Student: What is the target, and where does the binder sit on it?

Tutor: It is a TNase-like domain-containing protein from Comamonadaceae, possibly just one domain of it. The site spans several strands and neighboring loops and helices, mixing exposed aromatic rings with charged side chains.

Student: Here is the target sequence: MSFTAAVLMCLVVHVSDGDSLFARCHESDSTASWPVKIRIAEIDAPELKQNFGREAKSHLETLCLRQTAEITPVTRDQYERLVAHVRCSGTNVAQDQLSHGYAWVYTWRSRKNAALQAMQTRAQEQRVGLWSEARPQAPWNYRKQHVPYSQE

And here is the starting design, a 66-residue minibinder: MSKKQRLRQSILLGFDMAVDKGKAKEYLKYLKENGYKDMAKKVYYDSLEEGINDLPDDEELEKILN

The predicted pose of the binder on its target:
């Protein structure tokens, strides 16, 4: 299914962590709305129990919670999450999380975003947010070390 | 969205909110009691895959859902 250029305007009702939120999107001629879980494209934020995880969540709450966000869909995964670019109050959320050291650039193997990489590098050089840690740990490595019981 | 997709999203939202409040066990029990045992299992394991902590372990989950 192709996502053509449409921007959705959706009310943010819950922030799950520093890169995921729920928003209610309305159809133009209806008062009905449904929550949609949105995964913010191109970043990976610390898990909630990971260092800076709650800070990343709290910052995203400050930007977006109870605000109408501009949602630009990129794709929908097999778990029916909407992978999207998100703007809250004119702020590109992925860029803002990276600039404050509340997320890592996350792209597929063959895809690069030089602007986002440069933002991460600058945050690292300035030691902001999670980059203030002596040994910052990427969320994907944190998840490997904290595998839930269900796989044993 | 289909009716099934809407239901799944609503349950995921409720579960994420319950986890924030330390009420994950109670929410899973609520889902089971209302005939949503399979969806409760799916929501639980999807949450584990996403790295959510503070969830019941496998033994406790089994007691809640069975």
């Amino acid at each position: 299914m192709s996502f053509t250029a449409a921007v959705l305007m959706c009310l943010v009702v819950h922030v799950s962590d520093g890169d995921s939120l729920f928003a209610r999107c309305h159809e133009s001629d209806s008062t009905a709305s449904w929550p949609v879980k949105i995964r913010i494209a191109e970043i990976d934020a610390p898990e909630l129990k990971q260092n800076f995880g709650r800070e990343a969540k709290s910052h995203l709450e400050t930007l977006c919670l109870r605000q109408t966000a501009e949602i630009t869909p990129v794709t929908r995964d097999q778990y029916e999450r909407l992978v999207a670019h998100v703007r809250c109050s004119g702020t590109n959320v992925a860029q803002d999380q990276l600039s404050h050291g509340y997320a890592w650039v996350y792209t597929w193997r063959s895809r690069k975003n030089a602007a986002l990489q440069a933002m991460q590098t600058r945050a690292q050089e300035q030691r902001v947010g999670l980059w203030s840690e002596a040994r910052p740990q990427a969320p994907w490595n944190y998840r490997k070390q904290h595998v839930p019981y269900s796989q044993e | 969205m289909s009716k099934k997709q809407r239901l799944r999203q609503s349950i995921l939202l409720g579960f994420d909110m319950a986890v924030d409040k330390g009420k994950a066990k109670e929410y899973l029990k609520y889902l089971k009691e209302n005939g949503y045992k399979d969806m409760a299992k799916k929501v639980y394991y999807d949450s584990l895959e996403e790295g959510i902590n503070d969830l019941p372990d496998d033994e406790e989950l089994e007691k809640i859902l069975n």

How do they meet?

Tutor: The binder's first helix lies across the target's H14, F22 and P35, while its third helix and the following loop reach the target's Y79, R81 and K49. All structures and binding effects here are computed predictions, not measurements. Each round compares one mutation with the parent, the best design so far.

Student: In the first round, does R8Y reduce the binder's predicted affinity?

Tutor: No, predicted affinity stays about the same. R8, in the first helix, only grazes the target's E80. The tyrosine variant has no reliable pose, so its contacts are unknown. The start remains the parent.

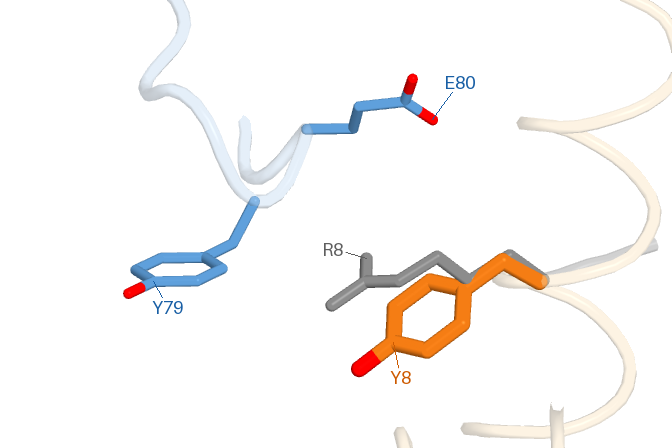
R8Y is laid onto the parent's pose near target Y79 and E80, with the old side chain gray, the new one orange and target residues blue. The close-ups each come from a single predicted structure, whose polar contacts are dashed; the description keeps to bonds found in a majority of the models.

Student: Would D58E be expected to raise or lower binding?

Tutor: Neither, most likely, so the parent stays. D58, in the fourth helix, rests against the target's S150, whereas glutamate finds no lasting partner. The pose shifts, costing binder Q9 its hydrogen bond to target E80 and binder E50 its salt bridge to target R81. The contacts don't explain why those losses are tolerated.

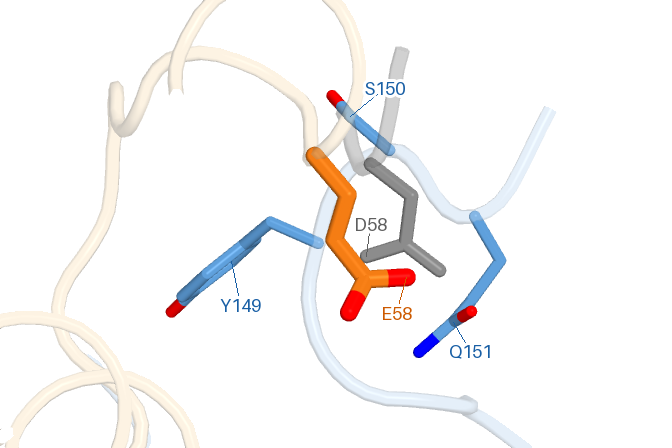
D58E is shown beside target Y149, S150 and Q151.

Student: Suppose someone swaps in D46V. Is that an upgrade?

Tutor: Yes, a predicted upgrade, and it joins the parent. D46, in the third helix, lies against the target's Y79, while valine only brushes that ring, so added contact is not the explanation. Perhaps it helps to remove a charge that is costly to shield from water beside an aromatic ring.

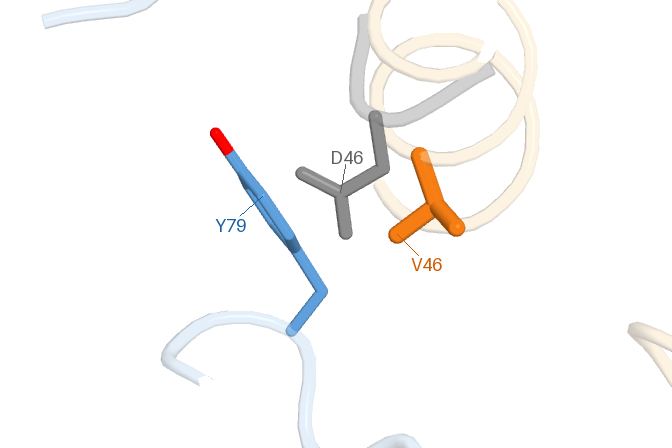
D46V is shown next to target Y79.

Student: Is D20H predicted to reduce affinity?

Tutor: Yes, computed affinity falls sharply. D20, in the first helix, forms a salt bridge with the target's K57, and the histidine variant cannot be placed with confidence. Histidine has no negative charge to offer the lysine, which plausibly accounts for the drop.

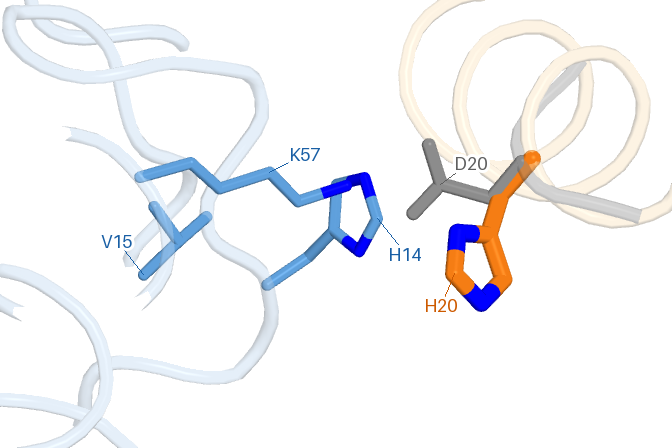
D20H is laid onto the parent's pose near target H14, V15 and K57.

Student: Relative to the parent, would M17Y be expected to raise or lower binding?

Tutor: Lower it, most likely. M17, also in the first helix, leans on the target's H14. With tyrosine the binding pose is uncertain, so it is only an inference that flexible methionine fits where a broad, rigid ring does not.

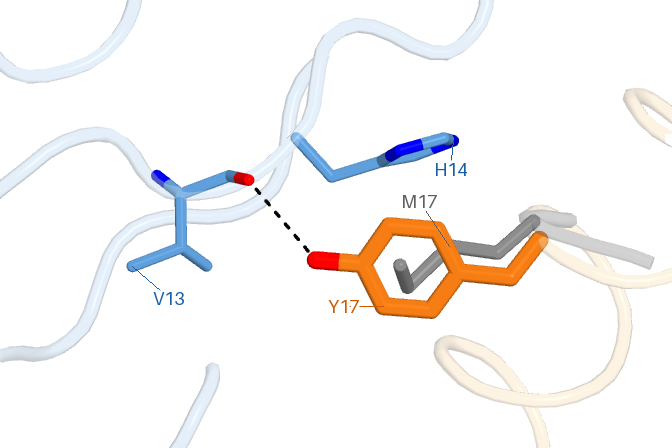
M17Y is shown with target V13 and H14.

Student: Would swapping in D58K be an upgrade?

Tutor: No, a predicted downgrade. In this parent D58 has no stable target contact, while lysine touches the target's S150 and hydrogen-bonds to its backbone. Those gains don't explain the result. Since glutamate is tolerated here, negative charge may matter more than touching the target.

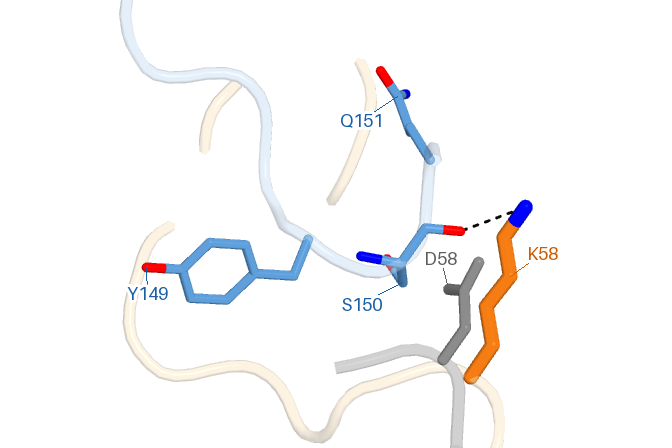
D58K is shown beside target Y149, S150 and Q151.

Student: Is D20Q expected to weaken binding?

Tutor: Yes, predicted binding is far weaker. Glutamine can form hydrogen bonds but cannot replace the salt bridge to the target's K57, and no trustworthy pose emerges. Together with histidine, it suggests that polarity alone is insufficient and that the charge of D20 matters.

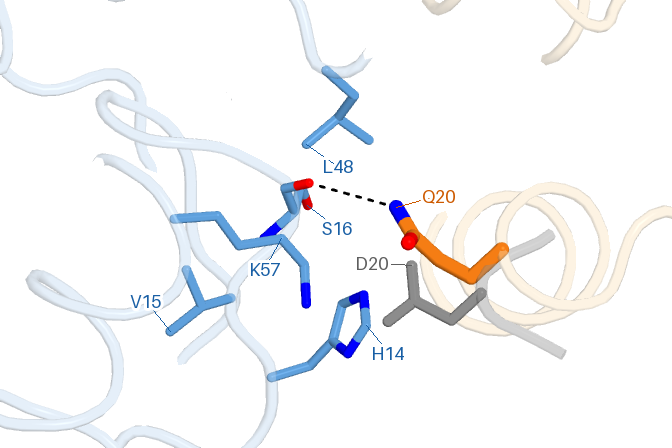
D20Q is shown with target H14, S16 and K57 among its neighbors.

Student: Is R6I predicted to raise or lower binding?

Tutor: Lower it, most likely. From the first helix, R6 lies against the target's W34 and forms a salt bridge with its E27. Isoleucine holds neither contact. Arginine's reach and flat, charged tip probably serve both partners in a way a short, branched hydrocarbon cannot.

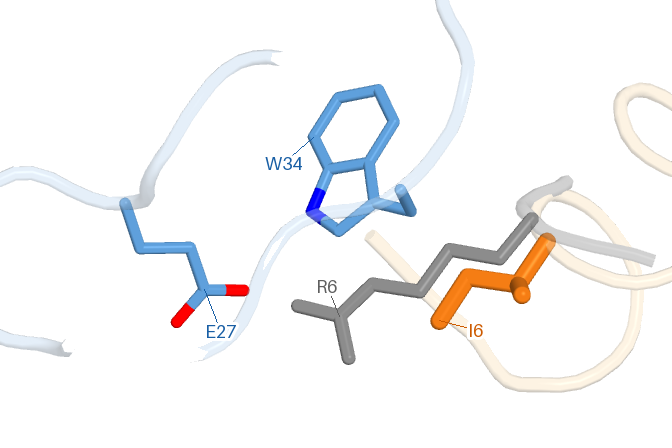
R6I is shown with target E27 and W34.

Student: Suppose L13S goes in. Is that an improvement?

Tutor: No, a large predicted downgrade. L13, in the first helix, nestles against the target's H14, F22 and P35. The serine variant has no dependable pose, but such a small, polar side chain would presumably leave this largely nonpolar patch uncovered.

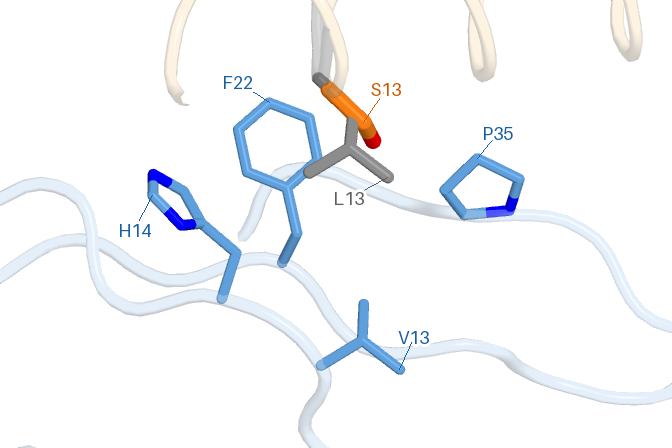
L13S is laid onto the parent's pose near target V13, H14, F22 and P35.

Student: Does M1F reduce the computed affinity?

Tutor: Yes, it is predicted to. M1, in the binder's opening loop, touches the target's W34. Phenylalanine keeps that contact and also reaches the target's V36 and R76. The contacts offer no reason for the loss, a reminder that a larger footprint need not be better.

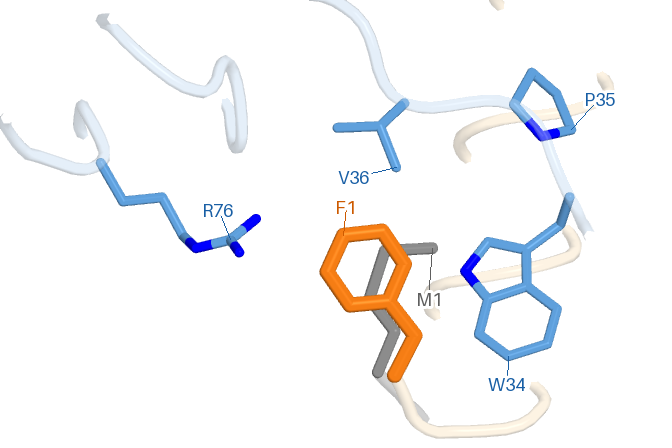
M1F is shown with target W34, P35, V36 and R76.

Student: Would L13K be expected to strengthen or weaken binding?

Tutor: Weaken it greatly, most likely. Leucine's packing against the target's H14, F22 and P35 gives way to an uncertain pose. Lysine has length to spare but ends in a charge, so it and serine both point to a need for nonpolar bulk.

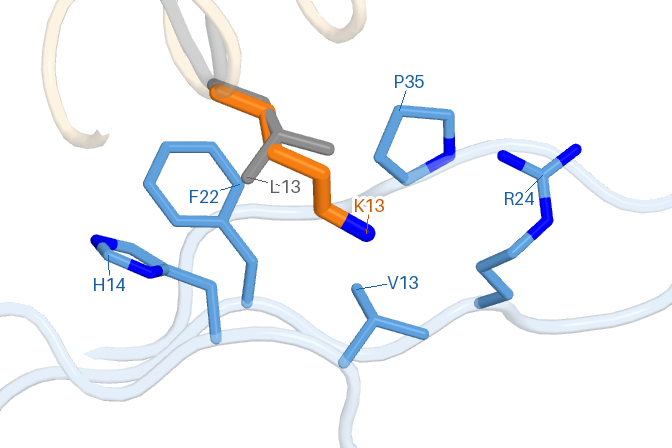
L13K is laid onto the parent's pose near target H14, F22, R24 and P35.

Student: What if someone swaps in Y45K? An upgrade?

Tutor: No, more of a wash in the predictions. In this parent Y45, in the third helix, has no persistent contact with the target, and neither does lysine, which may be why the change is tolerated. The parent still carries only D46V.

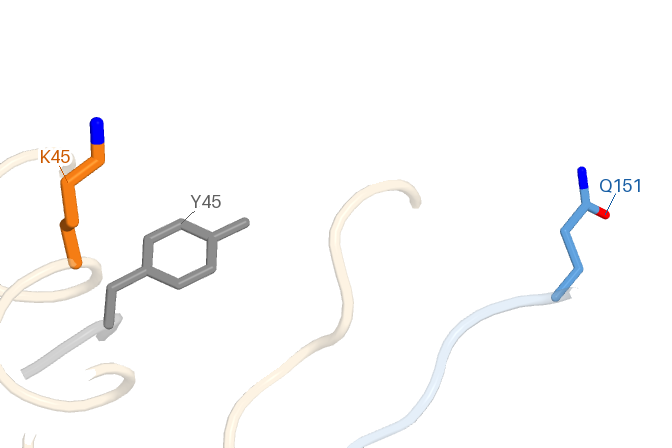
Y45K is shown with target Q151.

Student: Is N53E expected to reduce affinity?

Tutor: No, it raises predicted affinity greatly and is carried forward. N53, in the loop after the third helix, rests against the target's K49. Glutamate keeps that contact and also reaches the target's Y142, packing against it and forming a hydrogen bond. The extra length probably allows this, and a negative charge may suit the nearby lysine.

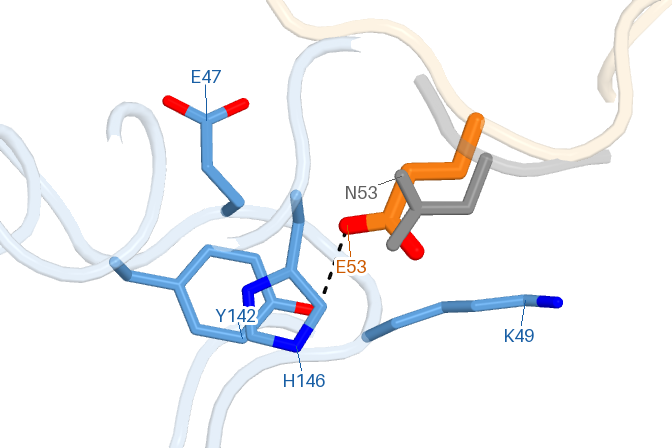
N53E is shown with target E47, K49, Y142 and H146.

Student: Relative to this new parent, would D57T be expected to raise or lower binding?

Tutor: Neither; it is predicted to leave binding about the same and is not kept. Neither residue at this loop position holds on to the target. Elsewhere, binder E53 gains a hydrogen bond to the backbone of target K49, but loses its packing on target Y142 and approaches the like-charged target E47. These changes may cancel.

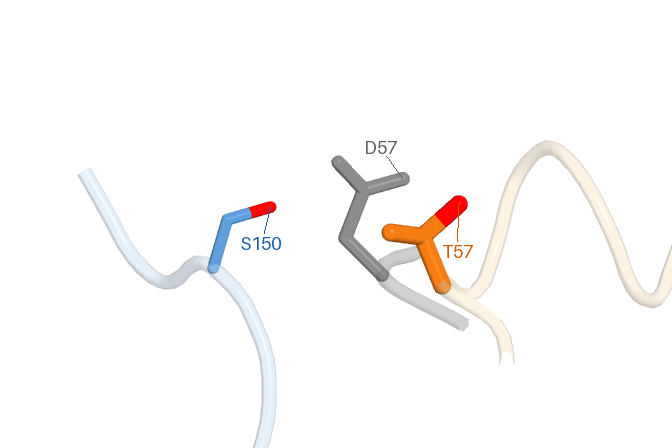
D57T is shown with target S150.

Student: Suppose Q9L is swapped in. Does that count as an upgrade?

Tutor: No, a steep predicted downgrade. Q9, in the first helix, hydrogen-bonds to the target's backbone at K37 and E80. Leucine cannot, and touches the target's P35 instead. Binder D20 gains contact with target H14, while binder E53 stops packing against target Y142. Nonpolar contact seems a poor trade for those backbone bonds.

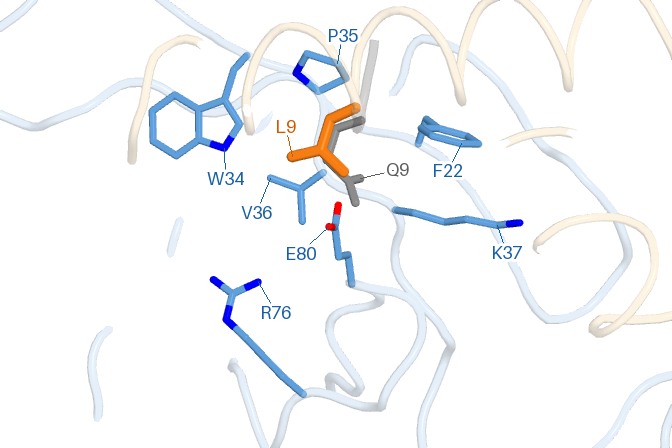
Q9L is shown among target residues including P35, K37 and E80.

Student: Is R8F expected to reduce affinity?

Tutor: No, it raises predicted affinity and enters the parent. R8 now lies against the target's E80 and forms a salt bridge with it, while phenylalanine keeps only the packing. A nonpolar ring may suit the glutamate's carbon stem, though the contacts don't settle this. Tyrosine brings no such gain, but it adds a hydroxyl and is compared with a different parent.

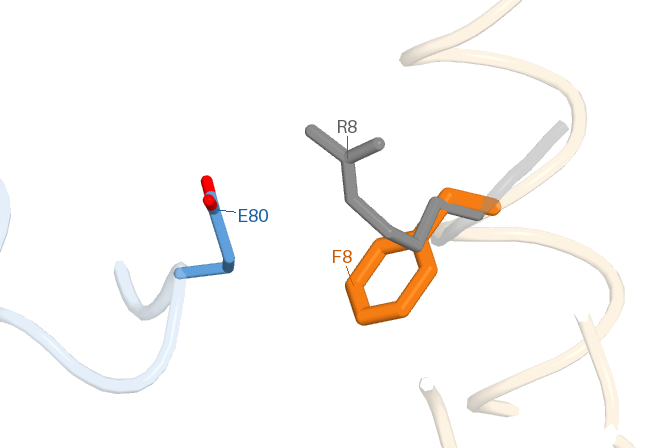
R8F is shown next to target E80.

Student: Would D16A be expected to raise or lower binding?

Tutor: Lower it, most likely. From the first helix, D16 hydrogen-bonds to the target's H14 and S16, sits against its H14 and F22, and pairs with its K37. Alanine retains only the F22 contact. Binder D57 picks up target Y149, and binder E53 loses its packing on target Y142, but the missing polar network is the likeliest cause.

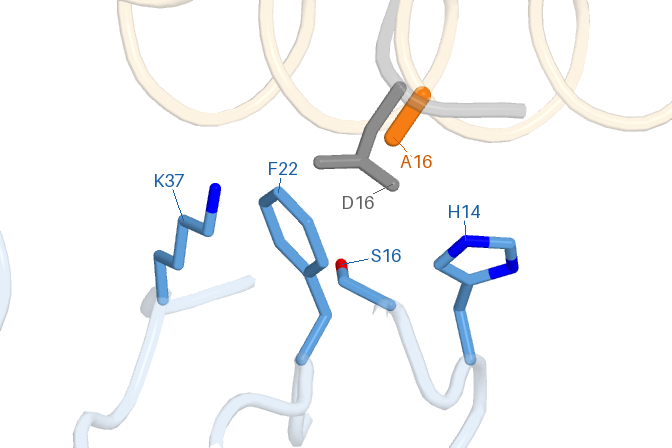
D16A is shown with target H14, S16, F22 and K37.

Student: Suppose someone swaps in E53D. Is that an upgrade?

Tutor: No, a predicted downgrade. Aspartate stays against the target's K49 and hydrogen-bonds to its backbone, but gives up glutamate's packing and hydrogen bond with the target's Y142. The charge is unchanged, and the similarly short asparagine also misses Y142, so reach appears to be decisive.

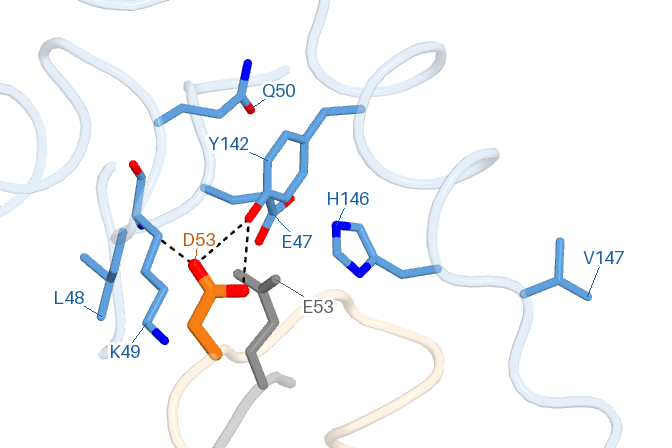
E53D is shown among target residues including E47, K49, Y142 and H146.

Student: Which design comes out best overall?

Tutor: The one carrying R8F+D46V+N53E. It is predicted to bind far better than the start, and its interface is modeled with confidence.

Its sequence is: MSKKQRLFQSILLGFDMAVDKGKAKEYLKYLKENGYKDMAKKVYYVSLEEGIEDLPDDEELEKILN

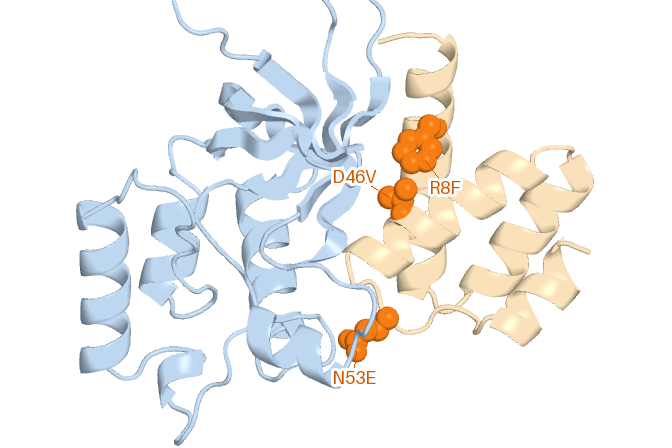
The whole final complex is shown with the target pale blue, the binder pale orange and the side chains of R8F+D46V+N53E as orange spheres.

Student: So what does this target want from a binder?

Tutor: The predictions favor a first helix that combines nonpolar packing with well-placed polar groups. That means leucine at 13 for the target's H14, F22 and P35, with methionine preferred to tyrosine at 17. Around them, glutamine at 9 bonds to the target's backbone, aspartate at 16 engages its H14, S16 and K37, aspartate at 20 pairs with its K57, and arginine at 6 lies against its W34. Phenylalanine is favored at 8, beside the target's E80.

Further along the binder, they favor valine over aspartate at 46, by the target's Y79, and above all glutamate at 53, long enough to span the target's K49 and Y142. Binder E50 and D54 also form salt bridges to the target, though no round tests them.

The largest predicted penalties come from putting serine or lysine at 13, removing the charge at 20, or trading the hydrogen bonds at 9 for leucine. Phenylalanine at 1 and lysine at 58 are also disfavored despite their added contacts, while binder positions 45 and 57 appear to leave some freedom.